The target is a transcriptional regulator from Parashewanella.

Target sequence: MFANDKPTHIHVDHAYREFAKQENIKDIALAAGFHNPQLLRNKLRLGQAHKLTVSELIKIVKVSGNRCIIDGLLLDLHCQPSMPFEAEQTSETLTLSDHLLKIYTNAGELSEQIKLAKDKRGVTNDIRHQVVSRSMTIINELRLLIQRVEAQCPLNSIVDTPRIHRSLQVVS

Starting nanobody, numbered sequentially along the chain rather than by an antibody scheme: QVQLVESGGGLVQPRGSLRLSCAASGFTFSKFITSWYRQAPGKEREMVSTILPETDERNYSDSVKGRFTISRDNAKNTVYLHMNSLKPEDTAVYYCNAIRNRPLPWGQGTQVTVSS

The predicted pose of the binder on its target:
């Protein structure tokens, strides 16, 4: 290792590659209003990410729903991953037991990553990213579990809850 | 339950017009990015149009730009795709999708066939 040659932003650099791998860049570029998909691909390459403006970053995150770049930035700043103000709406409703099962599954995966660190006699950058990401997933599942319990506890839902979006009360 | 139901497809002559509808239940389109996709036989699904919730910015693929118009009616909780100057290459199953934090499940789509 060169003493003066350090990676500056481990998690966001990894996340640029993850975003480009996970997403259909042609569709993202169209939805975000880029002139052509190659322009977006170029801006997601390592060493060229500084050409992606903040406005462009916001757009690609919005149109994809993929917050991995933002979460990588937050991890580089020693922050928790992003949380939407509003709970995600899906066609499926998870039971309390489903949330707990997800917590157990992620805890098992976390244990495997910690064992990998022990076997390699150190925490590589990839292991660090995986351990932190899995831990944050567990924290999020616990938060969702709390929200589901609170929603079921109010048989107070006999009174129609005003349409004050819960995101205004839940986040920050 | 959150659901998307596409409708309005059918058989139409070249240079004809058609309006597709995407009705939502269990959520409100006004807060979601909504897109129309199409999939021709043997091809990958491709995005053709998108409407953003906050600015109503509308984007189109080059293949449909100038011929298709996306719109949203918040009172009816419905997103439309107005298709004009239809061509045989527009023949496909059309799907809508919506996203705020992650994509919603796909609906069954609606078939558009432009006679050759």

Every structure here, and every verdict on how a mutation affects binding, is computed rather than measured.

The first trial combines N59R, I99L and N101S. In the binder's CDR2, Asn59 rests on target Leu30 and hydrogen-bonds to the backbone of Ala31; in CDR3, Ile99 touches target Val63 and Ser64, and Asn101 touches target Pro84. Predicted binding is much weaker. The variant has no reliable placement on the target, so we cannot assign the loss to one mutation.

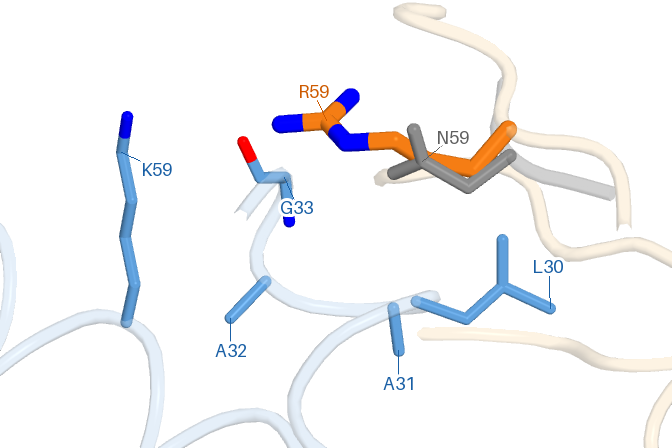
N59R near target Leu30, Ala31 and Lys59, with the old side chain gray, the new one orange and target residues blue. In every panel, a dashed line is a polar contact in that particular model; the description keeps to bonds found in a majority of the models.

Next come T50N, R100I and P103S. Thr50 lies against target Ala31, Arg100 forms a salt bridge with target Glu86, and Pro103 grazes target Ser64. Together they are expected to hurt. No dependable pose emerges, though isoleucine cannot supply arginine's charge, which may contribute.

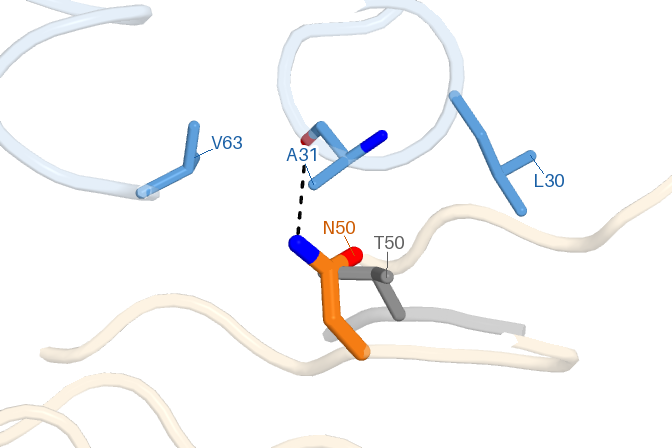
T50N with target Leu30, Ala31 and Val63.

Again from the starting design, we have G26A, E57Q and R102N. Gly26 brushes target Gln89, Glu57 pairs with target Lys59, and Arg102 has no lasting partner. The modelled interaction gets weaker. The new contacts are uncertain, but losing the Glu57 salt bridge is a plausible cost.

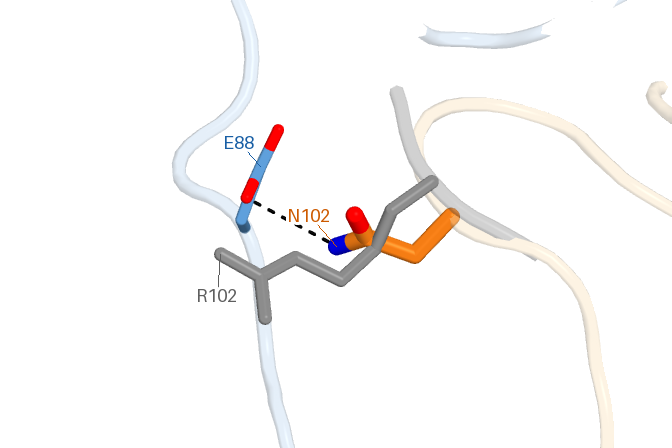
R102N with target Glu88.

Now take K31R, at a CDR1 lysine with no steady hold on the target. Predicted binding is essentially unchanged, and the starting design remains the running best. Arginine finds no partner either, which probably explains the indifference.

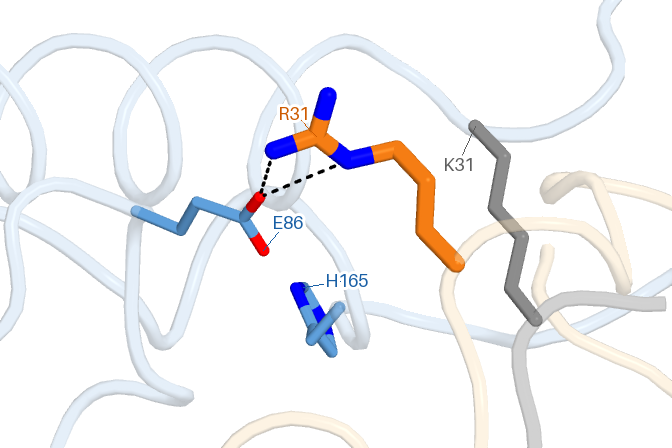
K31R with target Glu86 and His165.

L52F changes a CDR2 leucine that only just reaches target Ala31. This mutation is expected to help, and it joins the running best. Phe52 settles against both Ala31 and Val63 of the target, so the larger ring seems to cover a nonpolar patch that leucine leaves mostly unused.

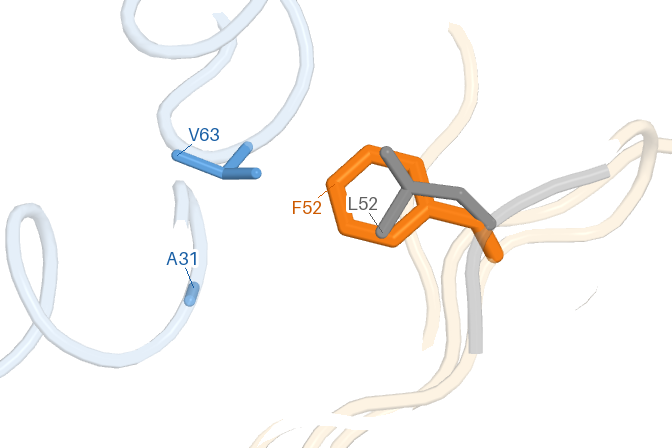
L52F with target Ala31 and Val63.

On that background, E54D shortens an acidic CDR2 side chain that has no stable contact. The modelled interaction stays about as strong, and the mutation is left behind. Asp54 skims target Lys62 and binder Ser61 meets target Leu30, apparently adding little.

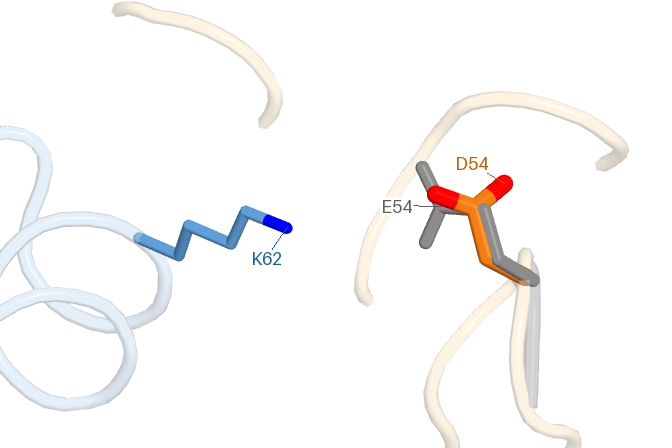
E54D with target Lys62, the old binder overlaid on the new pose.

Consider T50W, R100Y and N101G together. In the running best, Thr50 sits on target Ala31, Arg100 merely grazes target Gln89, and Asn101 touches target Pro84 while hydrogen-bonding to the backbone of Phe85. This variant is expected to be a far weaker binder, and it cannot be placed with confidence. Tryptophan may be too bulky for threonine's space, but the CDR3 mutations could equally be responsible.

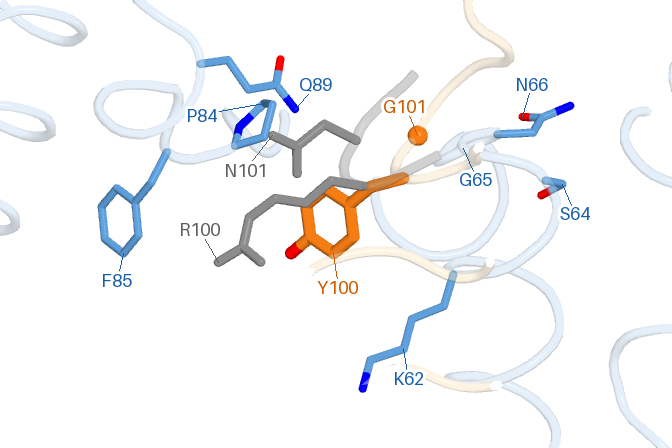
N101G and R100Y overlaid on the earlier design's pose, near target Gly65, Pro84, Phe85 and Gln89.

What about N59Y alone? The binder's asparagine touches target Leu30 and bonds to the backbone of Ala31. Predicted binding becomes much weaker. Yet tyrosine contacts target Leu30, Ala32 and Gly33 and hydrogen-bonds to target Lys59, while binder Ser61 also reaches Leu30. The backbone bond is gone, and these additions apparently cannot replace it.

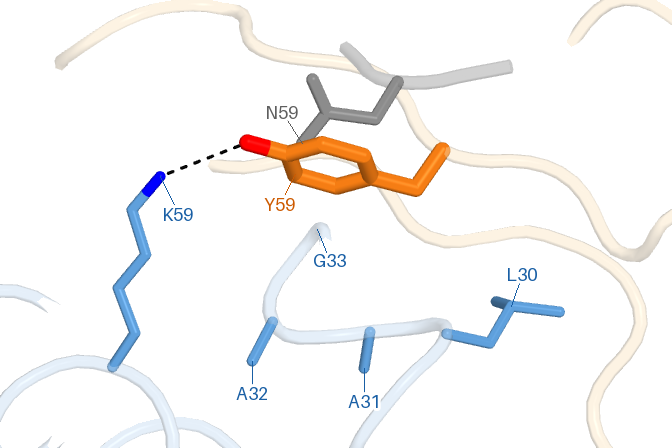
N59Y with target Leu30, Ala31, Ala32, Gly33 and Lys59.

N59M puts a flexible, nonpolar chain at the same spot beside target Leu30 and Ala31. It is expected to hurt badly. There is no trustworthy pose, but methionine's side chain cannot reproduce asparagine's hydrogen bond, consistent with the tyrosine result.

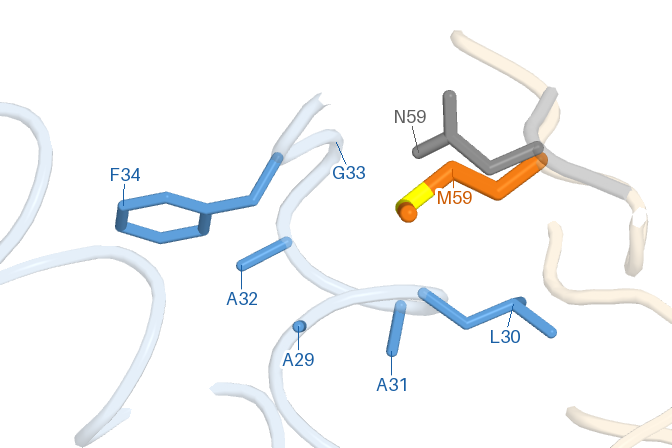
N59M overlaid on the earlier design's pose, with target Ala29 through Phe34.

The next trial brings T50V, N59I and N101G. Thr50 and Asn59 both engage target Ala31, Asn59 also touches target Leu30, and Asn101 engages target Pro84 and Phe85. The modelled interaction gets far weaker, with no convincing arrangement of the complex. Both asparagines lose the amides suited to bonding with target backbone, a likely cost that we cannot apportion.

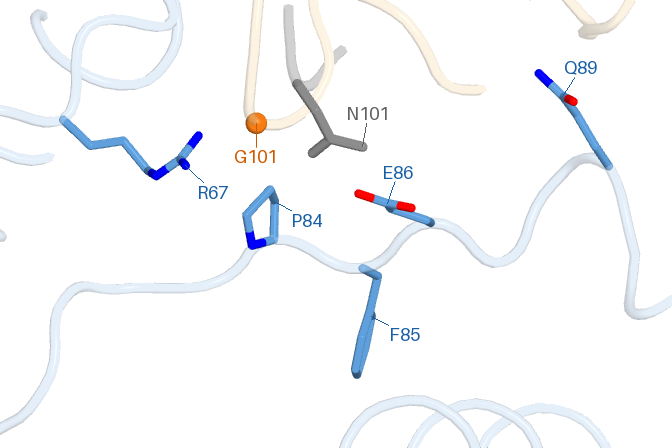
N101G with target Arg67, Pro84, Phe85, Glu86 and Gln89.

N101Y by itself replaces the CDR3 asparagine that rests on target Pro84 and bonds to the backbone of Phe85. Predicted binding holds roughly level, so the running best stands. Tyr101 loses that bond but lies against target Pro84 and Glu86, perhaps an even trade.

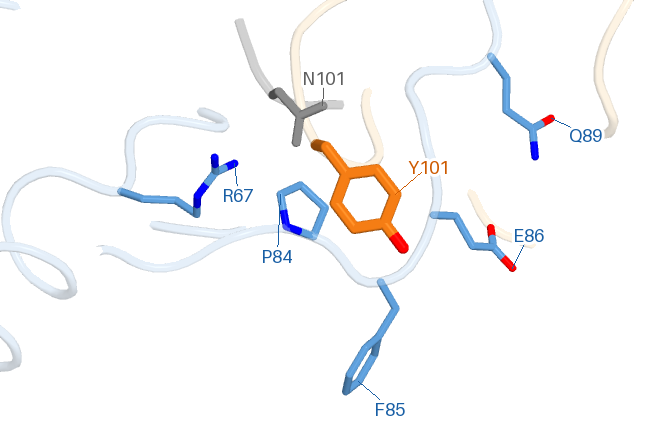
N101Y with target Arg67, Pro84, Phe85, Glu86 and Gln89.

Over in CDR1, F32H replaces a ring that leans on target Gln89. It is expected to make little difference and is not kept. His32 has no persistent contact, suggesting that the original one is worth little.

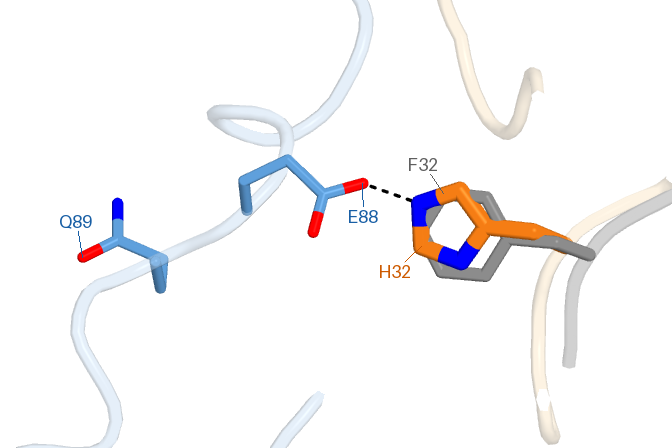
F32H with target Glu88 and Gln89.

E57R, N59D and R100N each alter a charge. Beforehand, Glu57 pairs with target Lys59, Asn59 engages target Leu30 and Ala31, and Arg100 brushes target Gln89. The result is expected to be a much weaker binder. Lacking a credible pose, we can only suspect repulsion between Arg57 and the target's lysine, alongside possible costs from the other mutations.

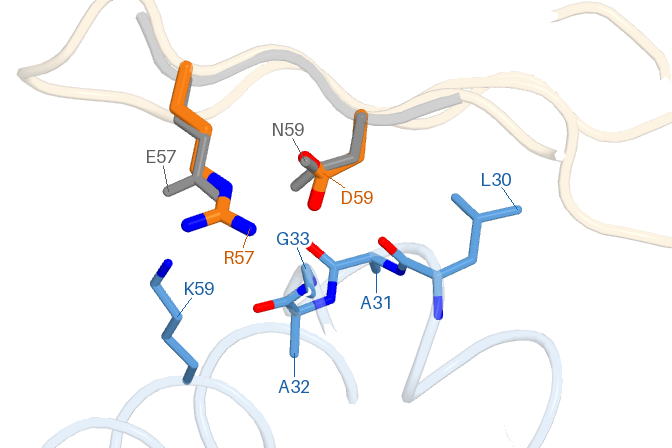
N59D and E57R overlaid on the earlier design's pose, near target Leu30, Ala31 and Lys59.

R100G removes a CDR3 side chain that, in the running best, only skims target Gln89. Predicted binding is far weaker. Gly100 lightly touches target Gly65, and binder Ser61 picks up target Leu30. These contacts do not explain so large a loss; glycine may loosen the loop, or the positive charge may matter near the target's acidic residues.

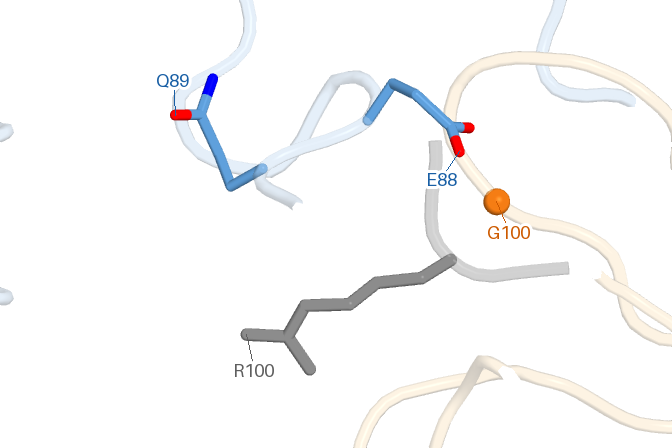
R100G with target Glu88 and Gln89.

Then come K31T, I33V and E54D. Binder Lys31 and Glu54 lack steady partners, while Ile33, in CDR1, presses on target Lys62 and Val63. The modelled interaction hardly changes in strength, and none is carried forward. Thr31 stays unengaged, Asp54 forms a salt bridge with target Lys62, and binder Phe52 and Ile99 broaden their contacts. However, Val33 loses target Val63, Asn59 loses target Leu30, and framework Met47 loses its backbone bond to target Asp27. Gains and losses may cancel.

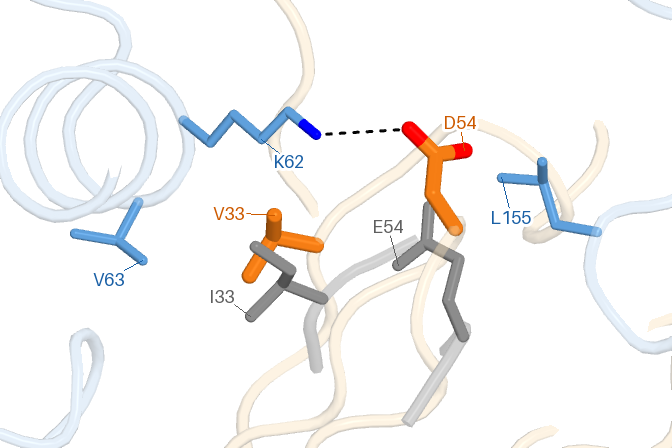
I33V and E54D with target Lys62, Val63 and Leu155.

Another trial joins I33T, I99V and N101Y. Ile33 contacts target Lys62 and Val63, Ile99 contacts target Val63 and Ser64, and Asn101 engages target Pro84 and Phe85. Predicted binding is stronger, and all three enter the running best.

Thr33 keeps both neighbours and adds a hydrogen bond to the backbone of target Lys62. Val99 retains target Val63. Tyr101 lies on target Pro84 and Glu86 and bonds through its own backbone to target Arg67. Elsewhere, binder Tyr37 gains target Asp27 and Phe52 gains target Ala32 and Lys59, while Asn59 lets go of target Leu30. Threonine offers an appealing explanation, being branched like isoleucine but carrying a hydroxyl. Still, only N101Y has been tried alone, with little effect, so the credit belongs to the combination.

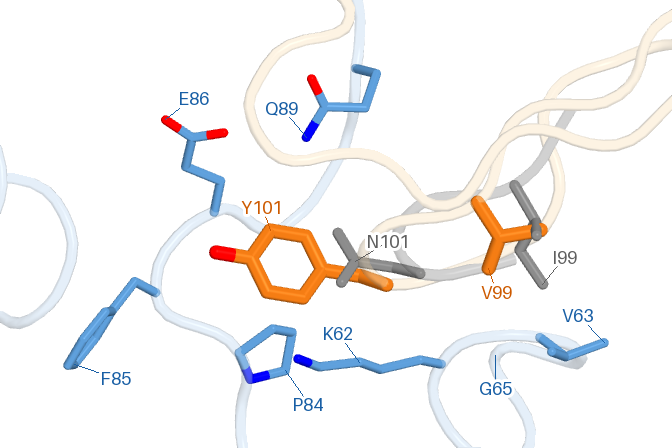
N101Y and I99V near target Val63, Pro84, Phe85 and Glu86.

R102N now changes a CDR3 arginine that grazes target Gly65. The variant is expected to bind about equally well and is not adopted. Asn102 makes only glancing contact with target Gly65 and Glu88, suggesting a peripheral position.

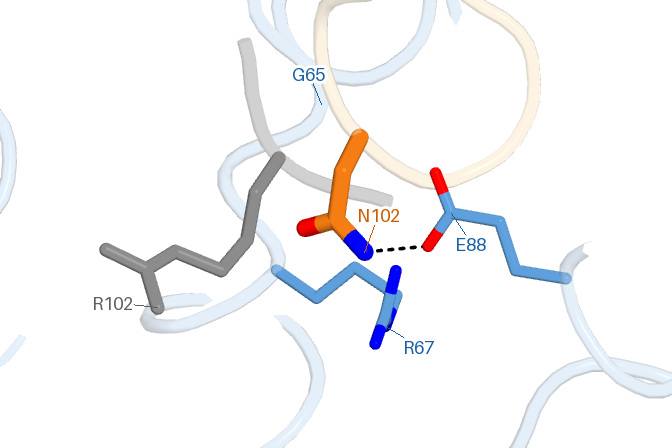
R102N with target Gly65, Arg67 and Glu88.

The best design overall carries I33T, L52F, I99V and N101Y. It is expected to be a much stronger binder than the starting nanobody, although confidence in its modelled interface is moderate.

Final sequence: QVQLVESGGGLVQPRGSLRLSCAASGFTFSKFTTSWYRQAPGKEREMVSTIFPETDERNYSDSVKGRFTISRDNAKNTVYLHMNSLKPEDTAVYYCNAVRYRPLPWGQGTQVTVSS

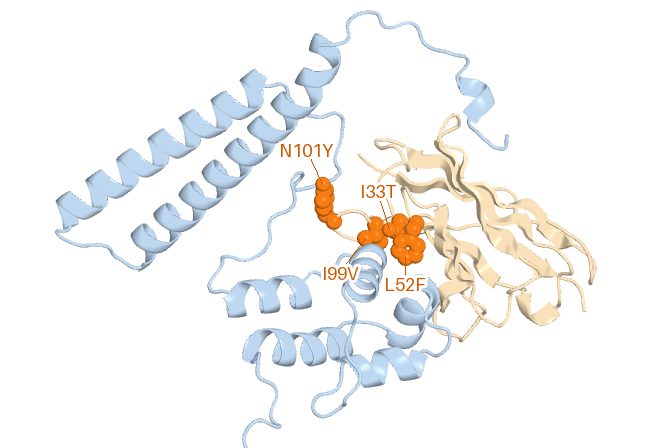
The final complex, with the target pale blue, the binder pale orange and side chains that differ from the start as orange spheres.

So what does this target want? Against its helical patch around Ala31 and Val63, the predictions favor an aromatic ring at binder position 52, accompanied by the compact Thr50 and Val99. Framework Met47 covers target Asp27, Leu30 and Ala31, with Tyr37 alongside, though neither was varied. The predictions also favor small polar side chains that bond to target backbone: most clearly Asn59, with Ala31, and more tentatively Thr33, with Lys62.

Around this core, the preferred model pairs binder Glu57 with target Lys59 and Arg100 with target Glu86, and lays Tyr101 on target Pro84. Binder positions 31, 32, 54 and 102 tolerate the substitutions tried. The predictions argue against replacing Asn59, even with a residue that touches more of the target, and against reducing Arg100 to glycine. Removing the acid at 57, replacing Thr50 or shrinking residue 101 also looks unfavorable, but that evidence comes only from combined mutations.